# Substitutions in a helical minibinder against a PIN domain protein

The starting design is a 64-residue minibinder that lays two helices against a PIN domain-containing protein from Acidobacteriota.

Target: MRTLAFWDTSALVPLCVRQGATPRAIALHKIHDAAVWWAAPVEIASALARLVRMKQLDSSDWSKARKLAKRLADSWSVIQPSNALRAKATQLVERYDLRAADSFQLAAALEWCEDAPQGRVFLTTDRKLREAALLSGFDAKPL

Starting binder: DSVSARSEAAYVRILEEILDKYEKLIKKAKTKEELRKVKDEIRKEKHRRFEELDEEEERRRRRR

Predicted complex (target, then binder):
Amino acid sequence: MRTLAFWDTSALVPLCVRQGATPRAIALHKIHDAAVWWAAPVEIASALARLVRMKQLDSSDWSKARKLAKRLADSWSVIQPSNALRAKATQLVERYDLRAADSFQLAAALEWCEDAPQGRVFLTTDRKLREAALLSGFDAKPL
Amino acid sequence: DSVSARSEAAYVRILEEILDKYEKLIKKAKTKEELRKVKDEIRKEKHRRFEELDEEEERRRRRR
Repeated sequence: MRTLAFWDTSALVPLCVRQGATPRAIALHKIHDAAVWWAAPVEIASALARLVRMKQLDSSDWSKARKLAKRLADSWSVIQPSNALRAKATQLVERYDLRAADSFQLAAALEWCEDAPQGRVFLTTDRKLREAALLSGFDAKPL
Repeated sequence: DSVSARSEAAYVRILEEILDKYEKLIKKAKTKEELRKVKDEIRKEKHRRFEELDEEEERRRRRR
């Protein structure tokens, strides 16, 4: 059975560039379509640029990863920004001691599921964000 | 849950073929509803293609 899952940016990057999480991410993407936060394309670009600066990605592989990320985005359901989402993110920063970017991811996921997260899949490689998603009621699978 | 090296290559190839097929339809969509329908078709084809691949790979393993 195929269902949408919410994909934090850290779970999307392994689909675009080979990392330790790539086999797991591919397996999940074969069965879960992606709902993503509006800023995810910018966050992916930032992550790829960081890998280049750290000499973990050369310019050829960077070009391939950028192109694949843009093409993958054609299939995504994108959660749009709103005042309600921002207010929710503010509460989550305070409640779970999250970085601002992570609070927007979780807030977007809560907007996507209309505050009914039970049975809804949340995907991230970030341990602290995963714990916040579990506490919020998501099925937050390790990646 | 991991995917073999052969399956990773097939995943990328199949996904790129699907996305290339729909690239023009994505660009031509003028309304939110048109865009949603194209994205739904991409997702349906992704699931179909990967189900077919998994079934073919399973048949090959059983015959070996």

Helix 1 runs past the target's R18, I26, H29, R71 and L72. Helix 2 meets the target's K30, D33 and the backbone of S75 and W76. Every structure here is a prediction, and every statement about binding is inferred from those predictions, never measured.

Each candidate makes substitutions in the incumbent, the best binder so far, and is compared with it.

## V3E and E23D

Neither V3 nor E23 of the binder has a steady target contact. Predicted binding is unchanged, and the incumbent stays. E3 remains free, while D23 lies near the target's D74, a pairing of like charges with no evident cost.

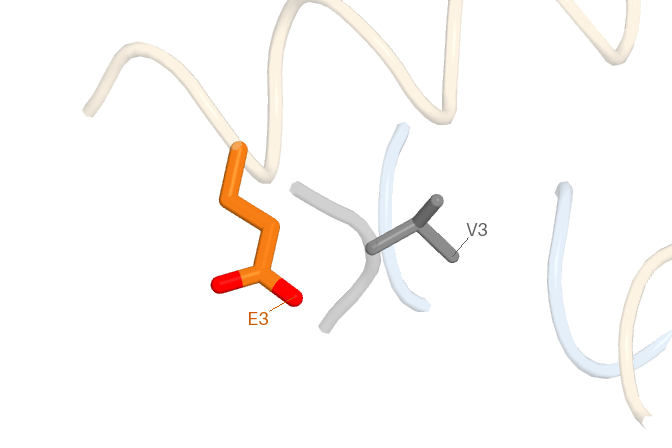
V3E, with no target residue near enough to draw; close-ups show old side chains in gray, new ones in orange and target residues in blue. In every panel, a dashed line is a polar contact in that particular model; the text counts only contacts that most of the models share.

## V3I and L15E

The binder's V3 is free, and its L15 packs against target H29 and L72. The candidate ranks far lower, with no reliable placement on the target. Putting a carboxylate into a hydrophobic contact is the likelier cause.

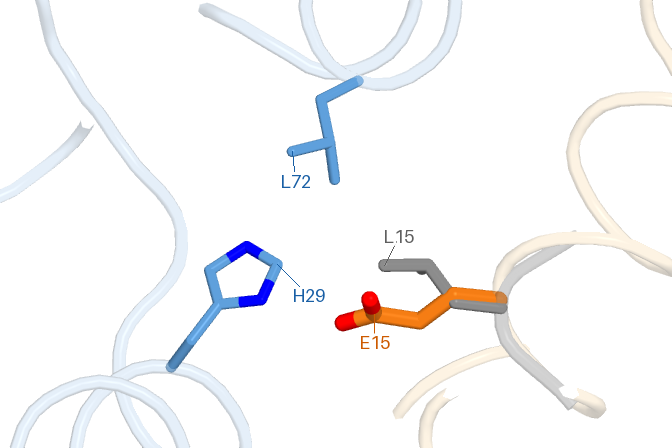
L15E overlaid on the incumbent's pose, with target H29 and L72.

## E8G and R43K

Binder E8 forms a salt bridge with target R18 and touches I26. Binder R43 lies against target D33 and hydrogen-bonds to the S75 backbone. Predicted binding is sharply reduced, and the pose becomes uncertain. Glycine removes a charge pair and may loosen the helix, while lysine offers fewer hydrogen bonds than arginine.

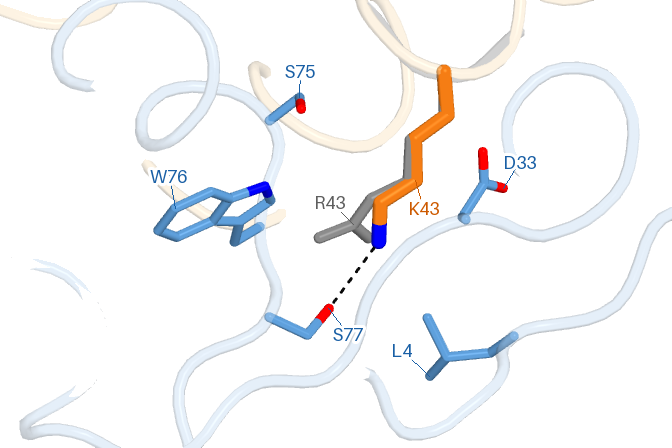
R43K beside target D33, S75, W76 and S77.

## L19A and D54E

Binder L19 rests on target R71 and L72, and binder D54 pairs with target K30. These substitutions are predicted to be harmless, but the incumbent stays. A19 still touches R71 and E54 keeps the salt bridge, so side-chain length seems negotiable at both positions.

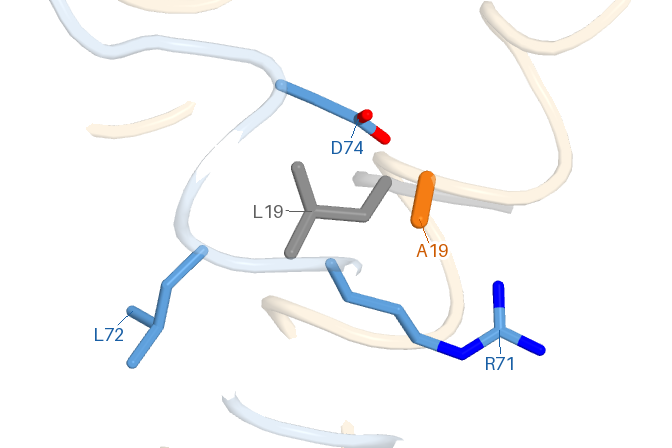
L19A near target R71, L72 and D74.

## V3A and D54N

These replace the binder's noncontacting V3 and the acid paired with target K30. The modelled interface improves, and the candidate becomes the incumbent. Neither new residue has a steady contact, but binder Y11 now packs on target H29 and K30, and binder K46 gains a hydrogen bond to the target's H32 backbone. Releasing K30 may let the helices settle differently, though neither substitution can be credited alone.

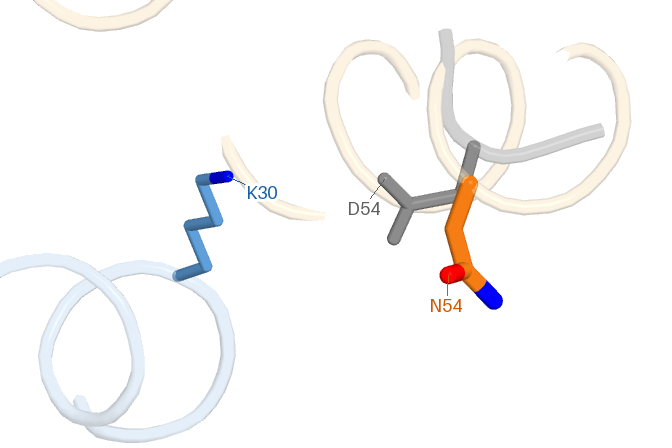
D54N and target K30.

## R43S and K46N

Binder R43 spans target D33 and S75. Binder K46 pairs with D33 and hydrogen-bonds to target H29 and the H32 backbone. The substitutions are expected to hurt badly, and no dependable pose emerges. Two short, neutral residues probably cannot reach the backbone or balance D33.

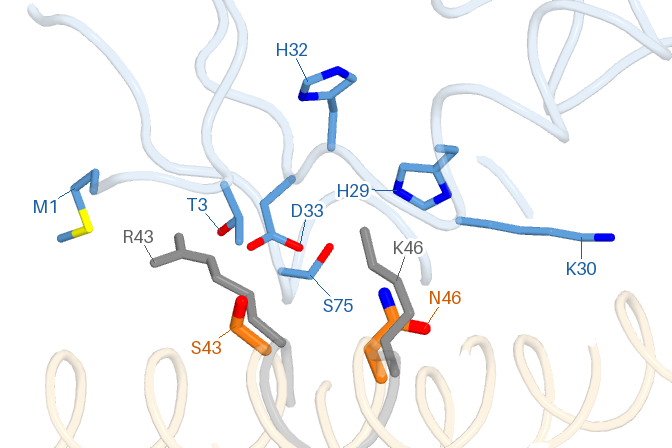
K46N and R43S overlaid on the incumbent's pose, near target H29, H32, D33 and S75.

## Y11F and R43V

Binder Y11 packs on target I26, H29 and K30 and hydrogen-bonds to H29, while binder R43 contacts D33 and S75. This pair is predicted to be very harmful, leaving the placement unresolved. Phenylalanine lacks the hydroxyl, and valine lacks arginine's reach and charge. Either loss could matter.

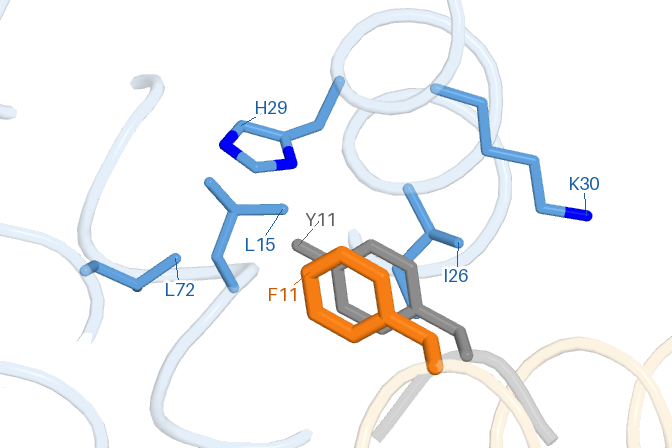
Y11F among target I26, H29 and K30.

## Y11I and R43S

The same binder positions change, Y11 at target H29 and R43 at target D33. The candidate ranks much lower and has no trustworthy pose. Isoleucine supplies neither ring nor hydroxyl, but the missing arginine again obscures its effect.

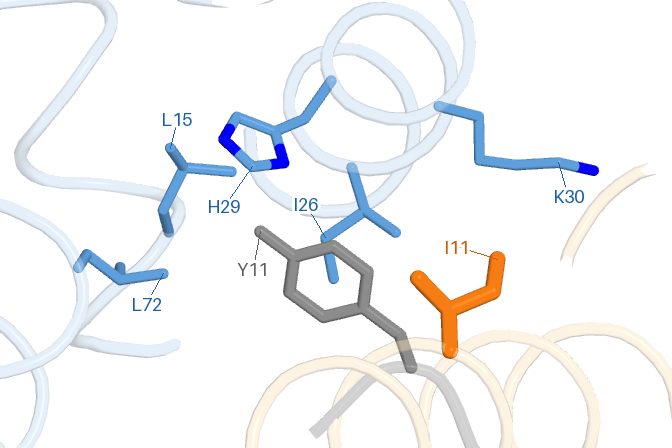
Y11I among target I26, H29 and K30.

## L19D and K39N

Binder L19 covers target R71 and L72. Binder K39 touches target D74 and hydrogen-bonds to the W76 backbone. Predicted binding is greatly reduced, with no settled arrangement. Since alanine was tolerated at 19, a charge beside L72 or the shortened reach at 39 is a likelier explanation than lost bulk.

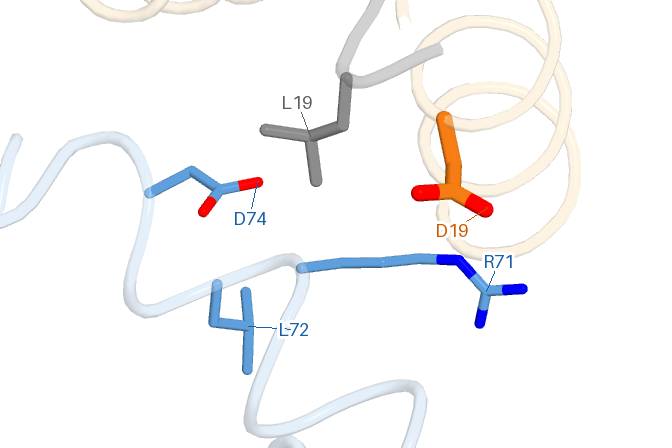
L19D near target R71, L72 and D74.

## K46A and H47Y

Binder K46 links target H29, H32 and D33. Binder H47 touches target T3 and I31 and hydrogen-bonds to D33 and the K30 backbone. The modelled interface deteriorates severely, and the binder cannot be placed reliably. Alanine removes lysine's polar network, and tyrosine may crowd the site.

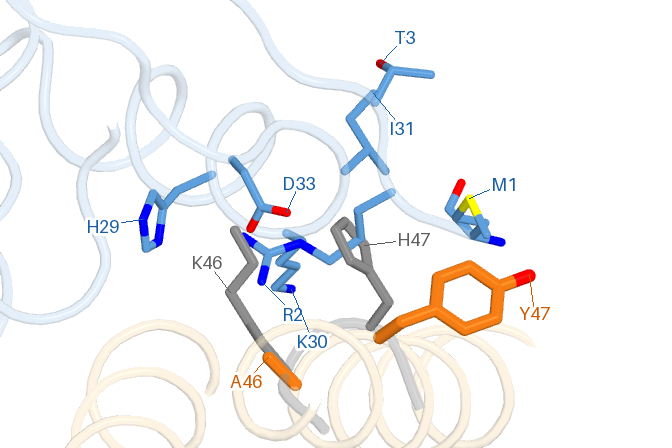
H47Y and K46A near target H29, K30, I31 and D33.

## Y11V and K39Y

Binder Y11 sits at target I26, H29 and K30, and binder K39 at D74 and W76. The candidate ranks far lower. It adopts a different pose, with Y39 on target R95 and Y96 and V11 grazing target E131. Losing a hydrogen bond from each helix may leave the original site poorly anchored.

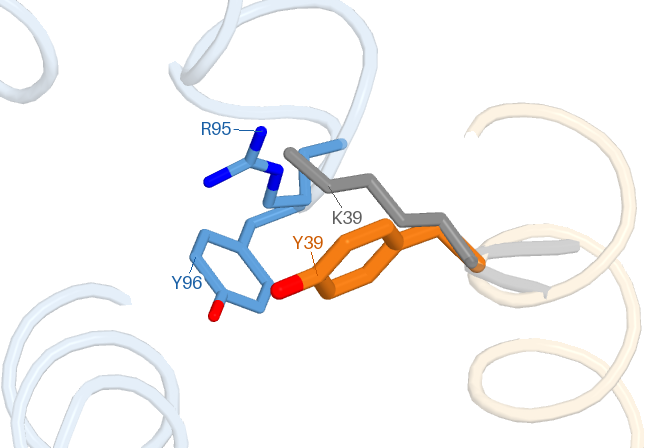
K39Y with target R95 and Y96, the incumbent overlaid on the candidate's pose.

## R43Y and F50L

Binder R43 contacts target D33 and S75, and binder F50 leans on target K30. The pair is expected to hurt greatly, and its pose is doubtful. Tyrosine is large and can donate a hydrogen bond, but probably cannot stand in for a flexible cation beside D33.

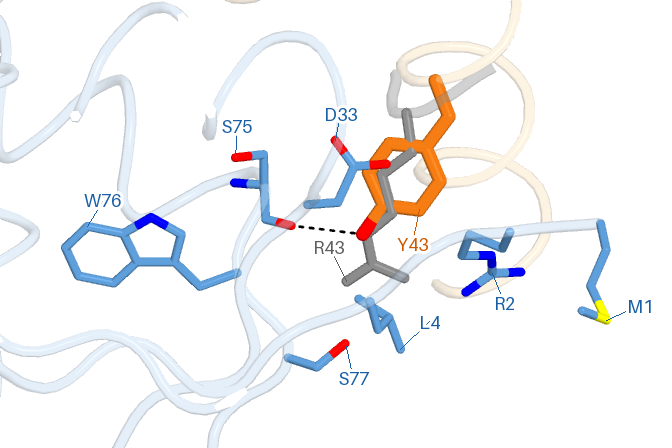
R43Y beside target D33, S75, W76 and S77.

## R43E and F50M

Again the binder's R43, at target D33, changes along with its F50, at target K30. Predicted binding is much reduced, and no convincing complex forms. Methionine stays hydrophobic, so repulsion between the new glutamate and D33 is the stronger suspect.

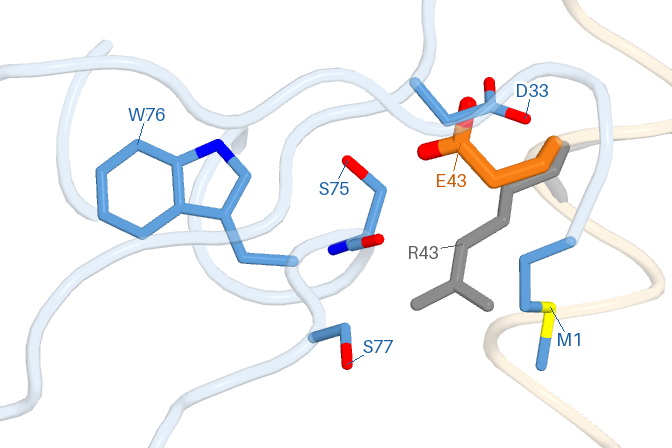
R43E overlaid on the incumbent's pose, near target D33, S75 and S77.

## E8D and I26T

Binder E8 pairs with target R18, and the binder's I26 packs on target D74. The modelled interface deteriorates greatly, although D8 keeps the salt bridge and T26 still touches D74. Binder Y11 loses target K30, and binder L19 loses L72. These shifts hardly explain so large a drop; both new residues are poorer helix formers, which may contribute.

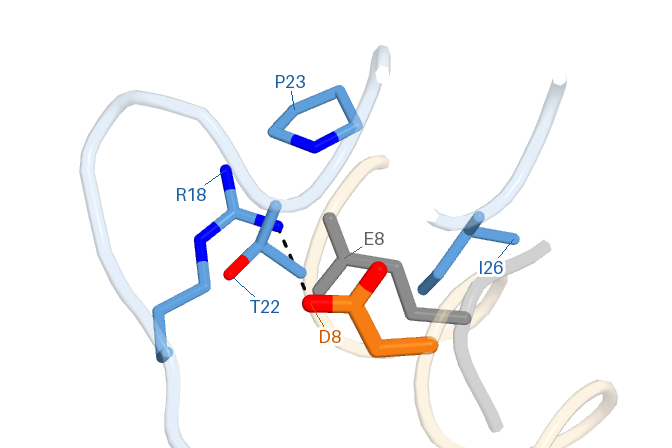
E8D near target R18, T22, P23 and I26.

## I26F and I42Y

The binder's I26 touches target D74, and its I42 only brushes D74 and S75. The substitutions are predicted to be helpful, and this candidate becomes the incumbent. F26 covers D74 and S75, and Y42 packs on S75. Binder E23 gains a salt bridge to target R71, and binder R43 a hydrogen bond to target S77. The rings plausibly fill space the isoleucines left open, though their separate contributions are unknown.

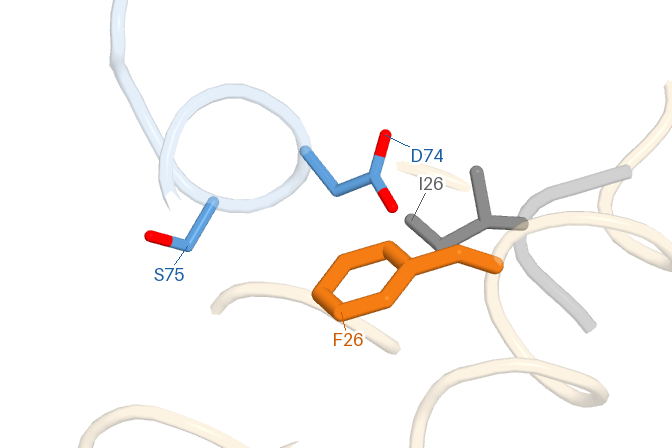
I26F with target D74 and S75.

## Y11R and F50L

Binder Y11 packs on target I26 and K30 and hydrogen-bonds to H29, and binder F50 also touches K30. The candidate ranks far lower. The pose shifts, and neither new residue holds a steady contact. Arginine may be a poor replacement for a ring beside the positive K30.

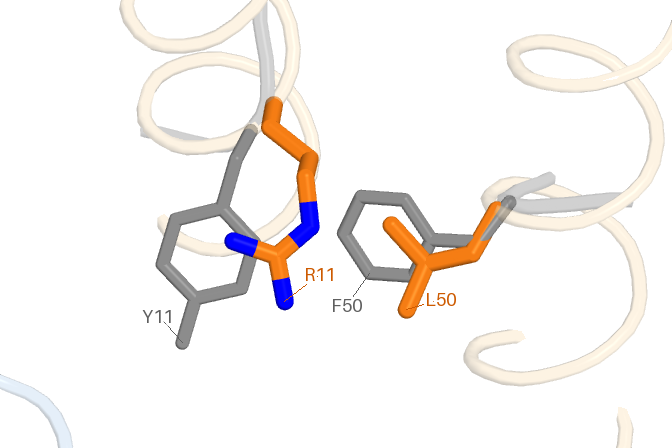
Y11R and F50L, the incumbent overlaid on the candidate's pose, with no target residue near enough to draw.

## R43K and H47D

Binder R43 now contacts target D33, S75 and S77, while binder H47 just skims T3 and K30. Predicted binding is reduced. K43 keeps D33 and S77 but loses the S75 backbone bond, D47 touches target R2, and binder K46 loses its bond to H32. Lysine seems only a partial substitute for arginine, and the added acid may also disturb the region around D33.

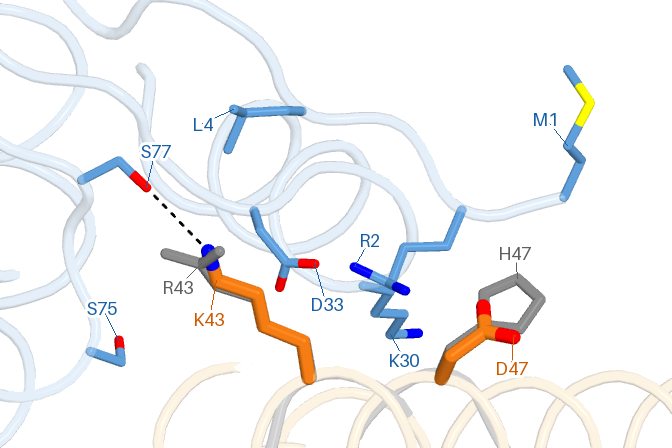
R43K and H47D near target R2, D33, S75 and S77.

## Y11L and E16K

Binder Y11 contacts target I26, H29 and K30, and binder E16 lightly touches target R71. The pair is predicted to be very harmful, with no reliable docking. Leucine cannot hydrogen-bond to H29, and lysine may repel R71.

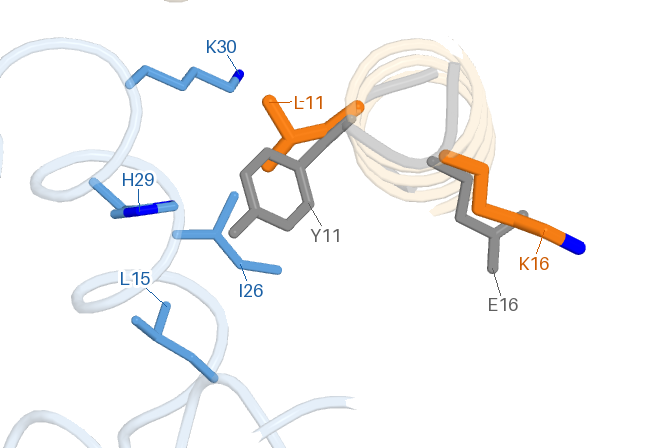
Y11L and E16K overlaid on the incumbent's pose, with target I26, H29 and K30.

## L19F and F50A

Binder L19 rests on target R71, and binder F50 on target K30. Predicted binding is essentially unchanged, so the incumbent stays. F19 reaches target L68, R71 and L72, and A50 still touches K30, while binder E23 loses its salt bridge. The ring at 50 may be dispensable, or the larger residue at 19 may compensate.

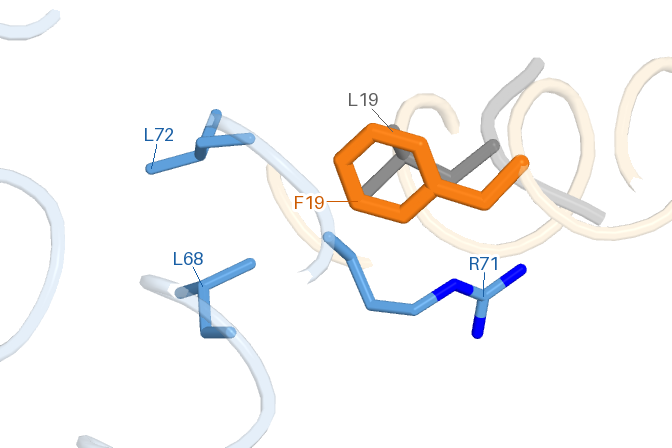
L19F with target L68, R71 and L72.

## What the target wants

The best design carries V3A, I26F, I42Y and D54N. It ranks far higher than the start, and its interface is predicted with confidence.

Final binder: DSASARSEAAYVRILEEILDKYEKLFKKAKTKEELRKVKDEYRKEKHRRFEELNEEEERRRRRR

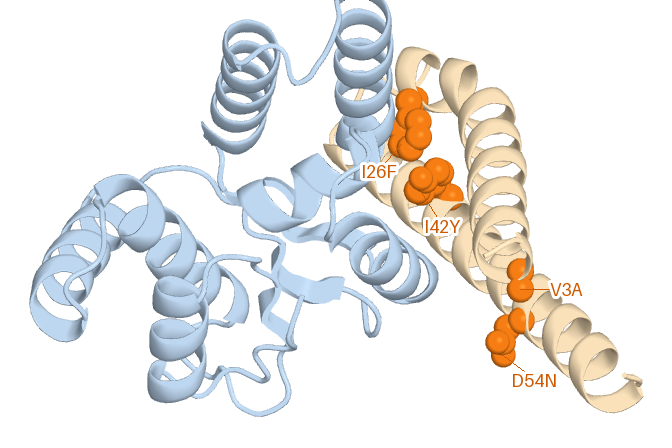
The final complex, with the target pale blue, the binder pale orange and the substituted side chains as orange spheres.

All substitutions came in pairs, so preferences at single positions remain inferences. On helix 2, the predictions favor long, positive side chains: R43 and K46 beside the target's D33, bonding to its backbone, and K39 reaching the backbone of target W76. Every candidate replacing one of these ranks lower, even with lysine at 43.

On helix 1, they favor tyrosine at 11, which combines packing with a hydrogen bond to target H29, and a hydrophobic residue at 15 against target L72. Glutamate at 8 pairs with target R18, and acids at 20 and 23 pair with target R71. Aromatic residues at 26 and 42 together suit the surface around target S75.

Binder positions 3, 19 and 50 appear more forgiving of size, and the salt bridge from 54 is unnecessary in the models. The predictions argue against acids at binder positions 15, 19 and 43, a positive charge facing target R71, and shortening the side chains that reach the target's backbone.